# Mutating a nanobody against a Planctomycetota FHA domain-containing protein

The target is an FHA domain-containing protein from Planctomycetota.

Target sequence: MSEDSQYLDQLVGKTVVIDLTSLYVIAGTLIGQDHHYLFLEQADVHDLRDTTTTREMYVHEMGKHGVAVNRERILVSRREVVSLSALEDIVR

Starting nanobody, numbered sequentially along its chain: QVQLVESGGGSVQAGGSLRLSCAASGYTDSIRIMAWFRQAPGKGDERVAVIFRKTGNTNYADSVKGRFTISQDNAKNTVYLQMNSLKPEDTALYYCASRDKDDGPFGPYNWGQGTQVTVSS

Co-folded model of the target and the binder:
């Protein structure tokens, strides 16, 4: 637990953008983690297949207007995560 | 087991500033998160700011971002909410809340009694 959580623990409390192995992108407040899951609150689960919005446009809208919440609480499987970034660290 | 006492509320004209304080007492070593909520007349609760005690990381509601700042003084077990550029819509009962690290990431909040903030035009 402690050794593989150090860098992720530094992001706890921030709004993060999570790229998954699927075509879902998830954004929300990272509340915590365990060995299997990331715990988010006030999150949006976004399916890139269902919109004409590019990933870059999605991130821009979040930076401008905040997360358009569609999940108050969500567990995200760590095995499905490709990358995780703080929203503030995303270059536009 | 944790008692939270807010102070610093009051009346102010639009554009003004206030600073709220929340002093924690009792079993405070297990506090993981301190937060400020507000309840405006006719509205539900809004989490306006949160601070994670260990890292100092913060998060804000979009409605207050850039105007409100949460901070902590861990030696005094106190968190603050600096409220600048206040607007009439910021009028609400503001209350402090905490989450215990032993209850998991989604554990319940412990609540304070609240302090009233009134912003007049």
């Amino acid at each position: 637990m402690s050794e593989d959580s150090q860098y992720l623990d530094q992001l706890v409390g921030k709004t993060v953008v999570i790229d998954l192995t699927s075509l879902y992108v998830i954004a929300g407040t990272l509340i915590g983690q365990d060995h299997h899951y990331l715990f988010l609150e006030q999150a949006d689960v976004h399916d890139l297949r269902d919109t004409t919005t590019t990933r870059e446009m999605y991130v821009h809208e979040m930076g401008k207007h905040g997360v358009a919440v569609n999940r108050e609480r969500i567990l995200v499987s760590r095995r499905e995560v490709v990358s995780l970034s703080a929203l503030e660290d995303i270059v536009r | 087991q944790v008692q939270l006492v807010e102070s610093g509320g009051g009346s102010v004209q639009a554009g003004g500033s206030l600073r709220l304080s929340c002093a924690a007492s009792g079993y405070t070593d297990s506090i993981r998160i301190m937060a400020w909520f507000r309840q405006a007349p006719g509205k539900g609760d809004e989490r306006v700011a949160v601070i994670f005690r260990k890292t100092g990381n913060t998060n804000y509601a979009d409605s207050v971002k850039g105007r409100f700042t949460i901070s902590q003084d861990n030696a005094k077990n106190t968190v603050y909410l600096q409220m600048n550029s206040l607007k009439p819509e910021d009028t609400a009962l503001y209350y402090c809340a905490s989450r215990d690290k032993d209850d998991g990431p989604f554990g319940p909040y412990n609540w304070g009694q609240g302090t009233q903030v009134t912003v007049s035009s």

All structures and binding outcomes here come from computation, not measurement.

## 1. P105→W

The CDR3 mutation P105→W left predicted affinity essentially unchanged, so the starting design remained the parent. Proline had rested against the target's G32 and F39. Tryptophan kept those contacts, reached target I31 and hydrogen-bonded to the backbone of target Q33. However, binder R32 lost its hydrogen bond to the I31 backbone, which may have offset the gains.

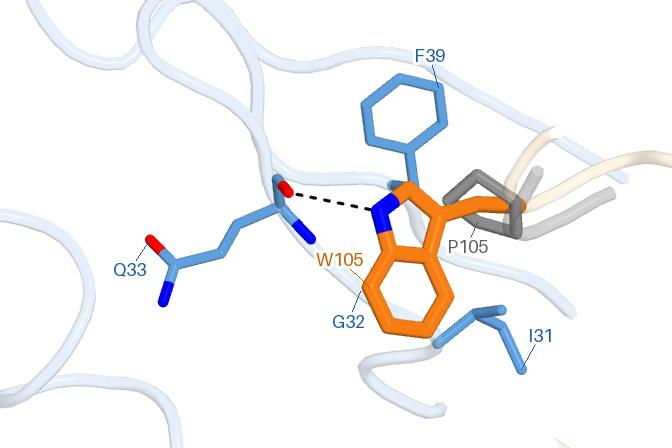
P105→W beside target I31, G32, Q33 and F39, with the old side chain gray, the new one orange and target residues blue. In every panel, a dashed line is a polar contact in that particular model; the text counts only contacts that most of the models share.

## 2. F106→L

F106→L, also in CDR3, was predicted to weaken binding and was dropped. Phenylalanine had lain across the target's F39, L40, E41, R73 and L75. Leucine retained F39 and E41 and picked up I31, but lost the rest. A smaller, branched side chain probably could not cover this surface as a flat ring did.

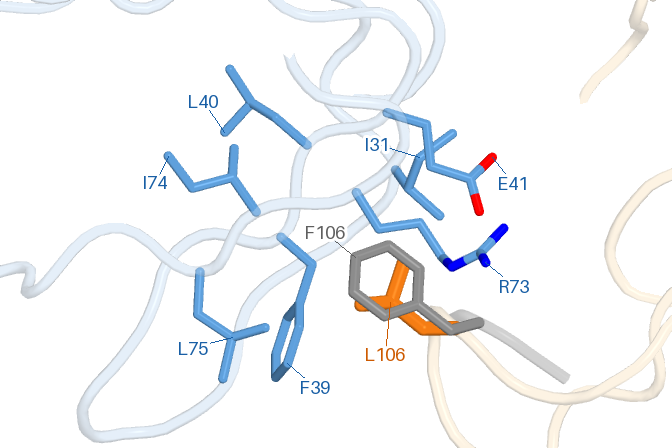
F106→L near target F39, L40, E41, R73 and L75.

## 3. N57→I

In CDR2, N57→I ranked worse than the parent. Asparagine had hydrogen-bonded to the target backbone at Q10 and V12 and leaned on K14. Isoleucine, lacking polar side-chain atoms, merely touched target G13 and K14. Binder T55 gained contacts with Q10 and V12, but binder N59 lost target T15 and T29, and framework R47 lost its salt bridge to target E41.

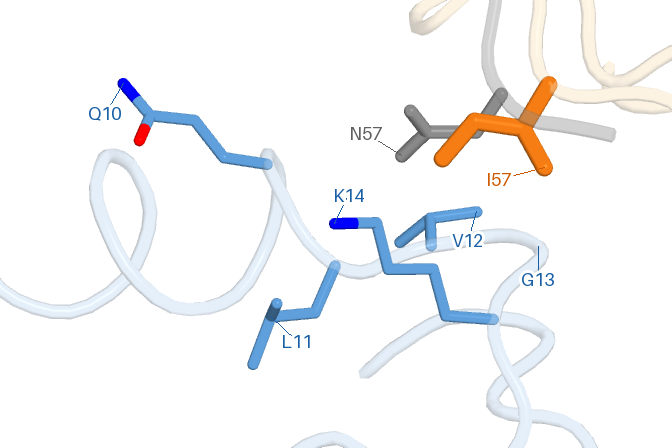
N57→I alongside target Q10 through K14.

## 4. F106→E

Predicted affinity fell sharply with F106→E, and the mutant could not be placed reliably on the target. The ring that had covered target F39 and L75 became a carboxylate, which is costly to bury and might have been repelled by target E41, despite the nearby positive R73.

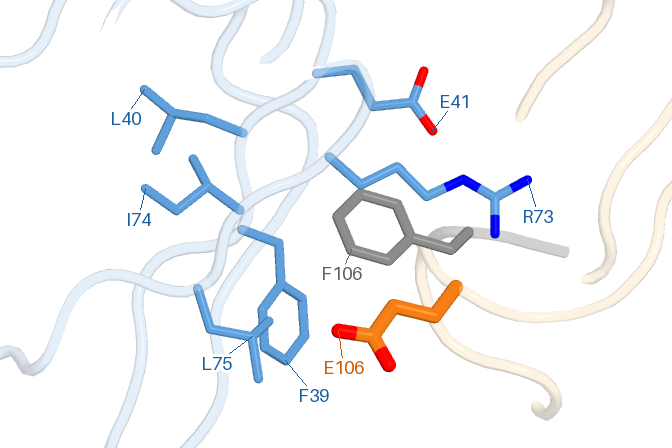
F106→E with target F39, E41, R73 and L75.

## 5. F52→W

The CDR2 mutant F52→W had lower predicted affinity. Phenylalanine had nestled against the target's V12, G13 and I31, whereas tryptophan yielded no dependable model of the complex. The larger ring may have been too bulky for this spot.

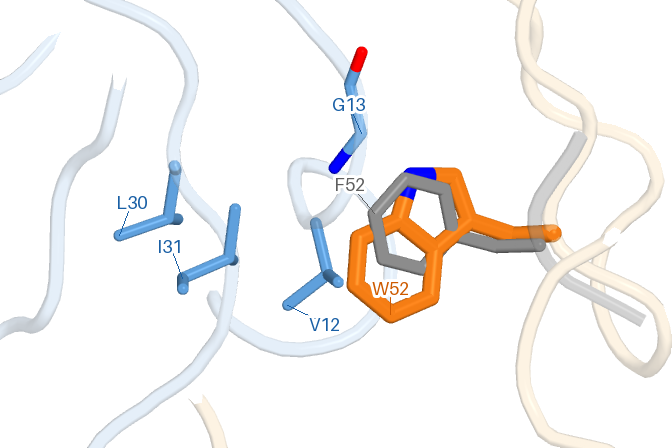
F52→W next to target V12, G13, L30 and I31.

## 6. F106→Y

Adding a hydroxyl through F106→Y was predicted to diminish binding. Tyrosine still met target F39, E41 and R73 and formed hydrogen bonds to the backbone of L40 and I74, but gave up close packing with L40 and L75. Binder P105 also left target G32. Even with added hydrogen bonds from binder T55 and N59, the polar gains apparently did not repay the lost fit.

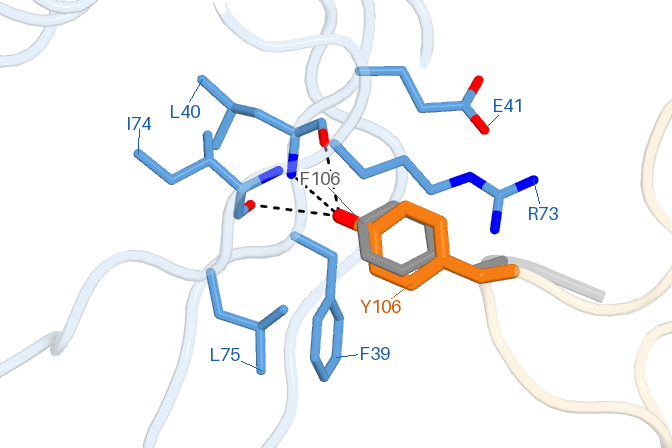
F106→Y among target F39, L40, E41, R73, I74 and L75.

## 7. R99→Y

R99→Y, in CDR3, ranked far worse. Arginine had formed a salt bridge with target E41, and the mutant had no trustworthy bound arrangement. Tyrosine can donate a hydrogen bond but cannot balance a negative charge, which suggested that the ion pair mattered.

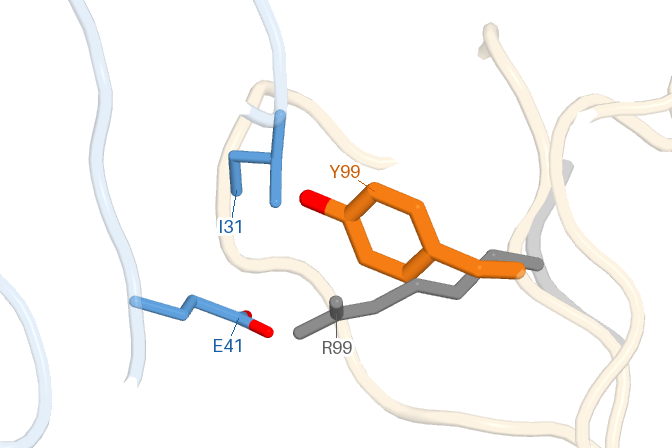
R99→Y near target I31 and E41.

## 8. N57→T

With N57→T, predicted affinity decreased steeply, and no convincing complex emerged. Threonine is polar, but its short, branched side chain probably could not reproduce asparagine's hydrogen bonds to the backbone of target Q10 and V12.

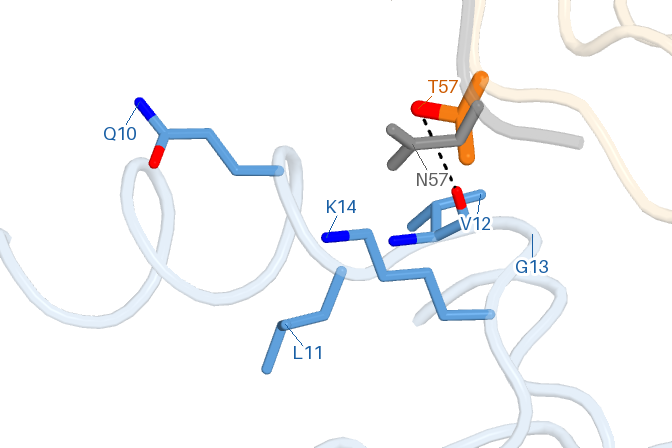
N57→T beside target Q10 through K14.

## 9. F106→W

Enlarging the ring with F106→W was predicted to weaken binding. Tryptophan kept target E41, R73 and L75 and added I31 and I74, but lost F39 and L40. Binder N59 and P105 also lost their packing against target T29 and G32, respectively. Since smaller, larger and more polar replacements all fared worse, this site seemed closely matched to phenylalanine.

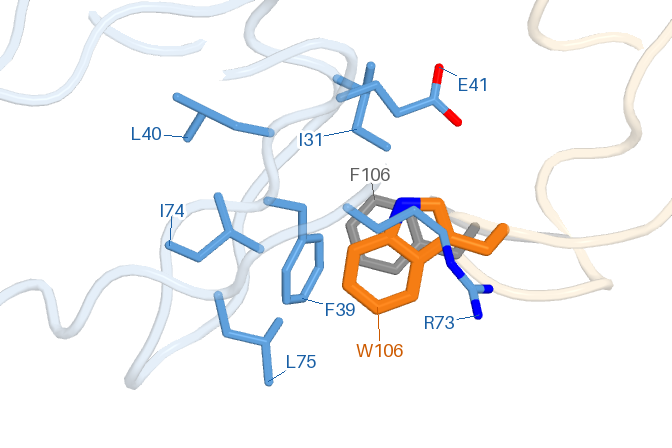
F106→W with target I31, F39, L40, I74 and L75.

## 10. F52→L

F52→L lowered predicted affinity greatly and left the binding mode uncertain. Leucine is hydrophobic but lacks the flat face that phenylalanine had presented to target V12, G13 and I31. Together with the tryptophan mutant, this pointed to a need for a ring of a particular size.

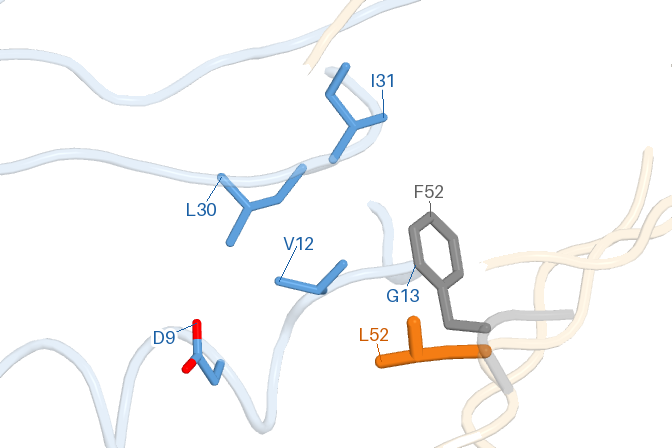
F52→L near target V12, G13 and I31.

## 11. N59→P

Predicted affinity was lower for the CDR2 mutant N59→P. Asparagine had hydrogen-bonded to target T15 and the G13 backbone while resting on T29. Proline, which has no hydrogen-bond donor, only lay against G13. Binder T55 gained a hydrogen bond to the target's V12 backbone and binder P105 lost target G32, but the missing asparagine bonds were the likeliest cause.

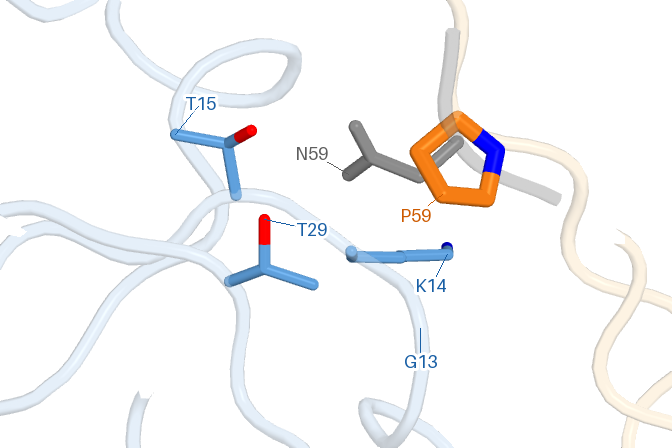
N59→P beside target G13, K14, T15 and T29.

## 12. T58→R

The CDR2 mutation T58→R ranked about level with the parent and was not kept. Threonine and arginine alike only grazed target G13, and a new contact between binder P105 and target I31 brought no evident benefit. Unlike its neighbors, position 58 seemed to contribute little.

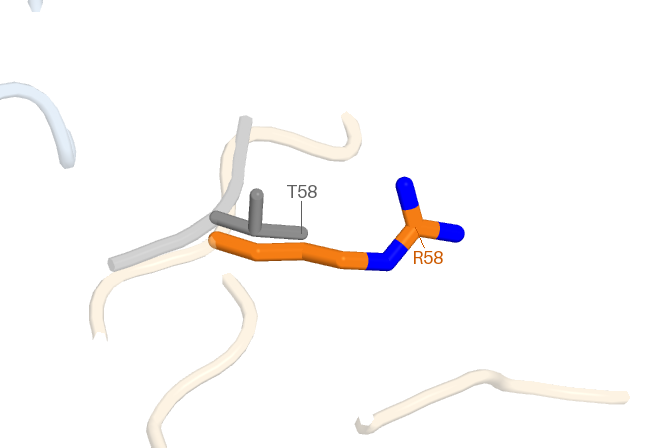
T58→R, with no target residue close enough to be drawn.

## 13. N57→Q

N57→Q was predicted to weaken binding severely, and modelling gave no reliable complex. Glutamine carries the same amide as asparagine on a longer arm, which may have misaligned it with the backbone of target Q10 and V12. With the isoleucine and threonine results, this implied that both chemistry and reach mattered.

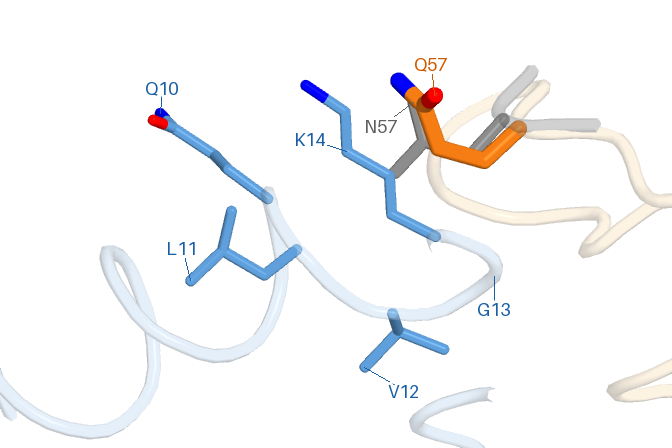
N57→Q along target Q10 through K14.

## 14. R99→N

A large drop in predicted affinity followed R99→N, with no credible placement on the target. Short and neutral, asparagine offered neither the reach nor the charge of the arginine that had paired with target E41.

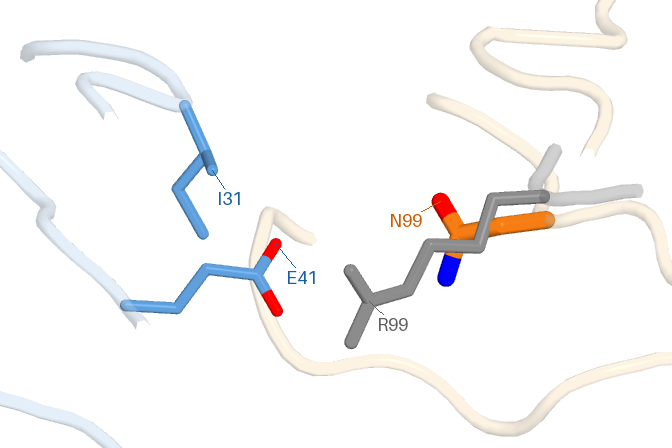
R99→N with target I31 and E41.

## 15. P105→G

P105→G ranked worse than the parent, which was still the starting design. Where proline had pressed against target G32 and F39, glycine only brushed I31 and F39, although binder F106 gained contact with I31. Because tryptophan was tolerated, the position probably needed some side-chain bulk, and glycine may also have loosened the loop.

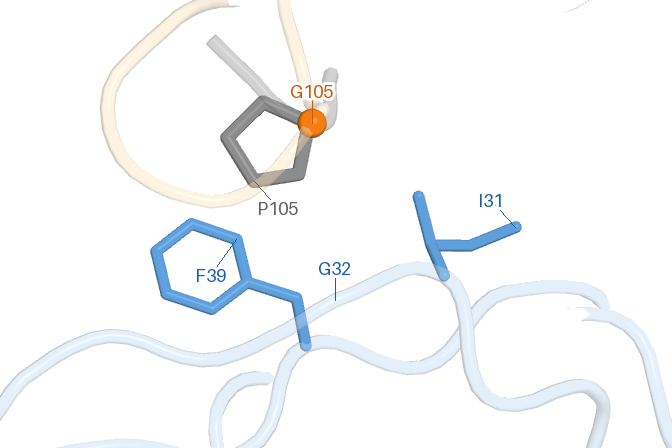
P105→G near target I31, G32 and F39.

## 16. I33→D

In CDR1, I33→D was predicted to strengthen binding, and this mutant became the parent. Isoleucine had only skimmed target I31, and aspartate made no consistent target contact. Elsewhere, binder T55 touched target Q10 and hydrogen-bonded to the V12 backbone, while binder N59 traded packing for a hydrogen bond at target T29. Binder R32 lost its bond to the target's I31 backbone, and binder P105 lost target G32.

The effect was probably indirect. Similar gains had appeared in mutants that ranked worse, so these contacts alone did not explain it.

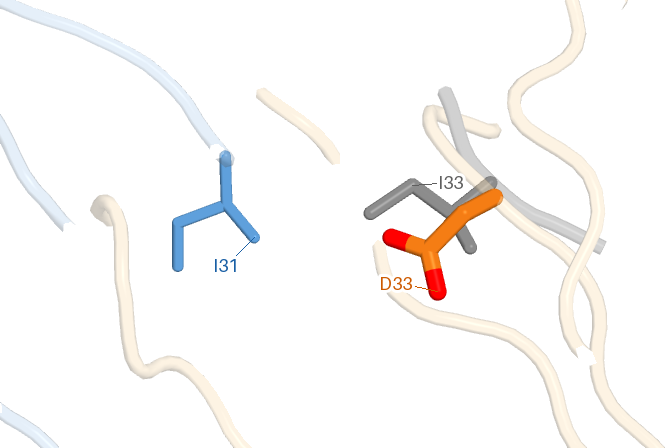
I33→D near target I31.

## 17. R32→Q

Predicted affinity increased when the CDR1 mutation R32→Q was added to the I33→D parent, and the double mutant was carried forward. Both arginine and glutamine made only glancing contact with target I31. Binder N59 regained its packing against target T29, binder P105 reached I31, and binder R99 came near the like-charged target R73. Removing an arginine that no longer bonded to the target may have let the loops settle, though the contacts gave no clear cause.

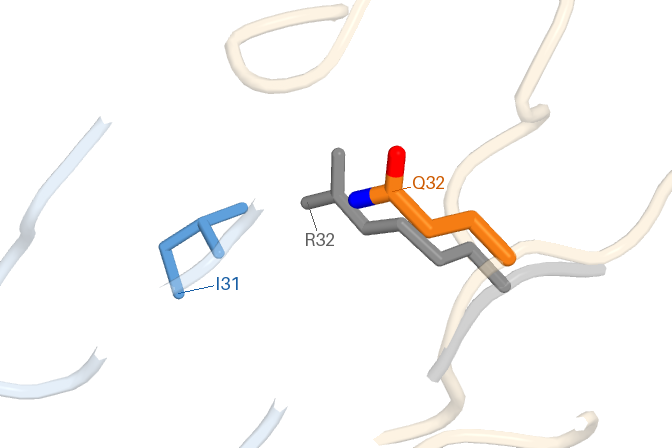
R32→Q near target I31.

## 18. R99→I

Made on the double mutant, R99→I ranked far worse and was discarded. Arginine had paired with target E41 while lying near R73; isoleucine kept no steady contact. Binder N59, P105 and F106 also lost packing against target T29, G32 and E41, respectively. Any relief from repulsion by R73 was apparently outweighed by losing the salt bridge, consistent with the other neutral replacements.

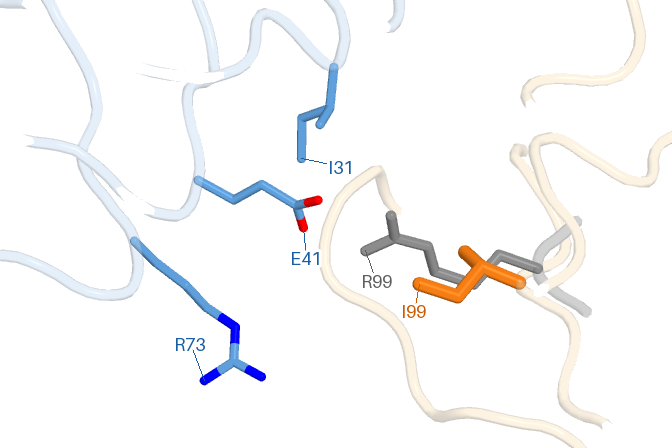
R99→I with target I31, E41 and R73.

## The resulting design

The best design carried R32→Q and I33→D. It ranked far better than the start, although its predicted interface was only moderately confident.

Final sequence: QVQLVESGGGSVQAGGSLRLSCAASGYTDSIQDMAWFRQAPGKGDERVAVIFRKTGNTNYADSVKGRFTISQDNAKNTVYLQMNSLKPEDTALYYCASRDKDDGPFGPYNWGQGTQVTVSS

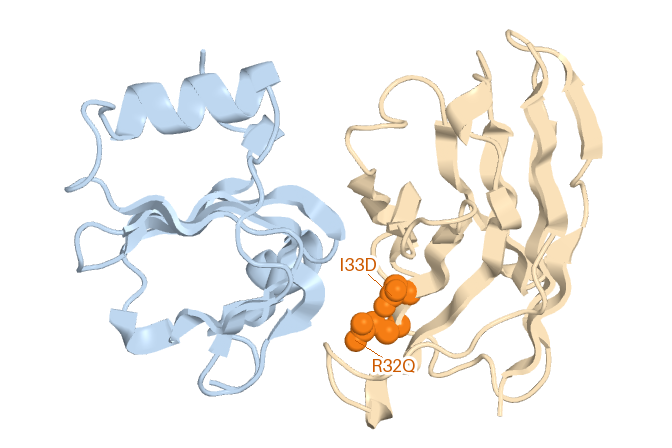
The whole final complex, with the target pale blue, the binder pale orange and the changed side chains as orange spheres.

## What this target wants from a binder

The predictions favored phenylalanine at binder position 52, against target V12, G13 and I31, and at 106, across the patch around target F39 and L75. They favored asparagine at binder 57 and 59, hydrogen-bonding along the target's Q10 to T15 stretch and to T29, with binder T55 alongside. Target E41 was best served by arginine at binder 99. Binder R47 also paired with it but was never varied.

Binder position 105 accepted proline or tryptophan, and 58 tolerated arginine. The predicted gains came at the edge of the interface, from aspartate at binder 33 and then glutamine at 32, which was tested only with that aspartate present.

The changes to avoid, by these predictions, were resizing either phenylalanine, adding polarity at 106, replacing either asparagine, neutralizing 99 and removing the side chain at 105.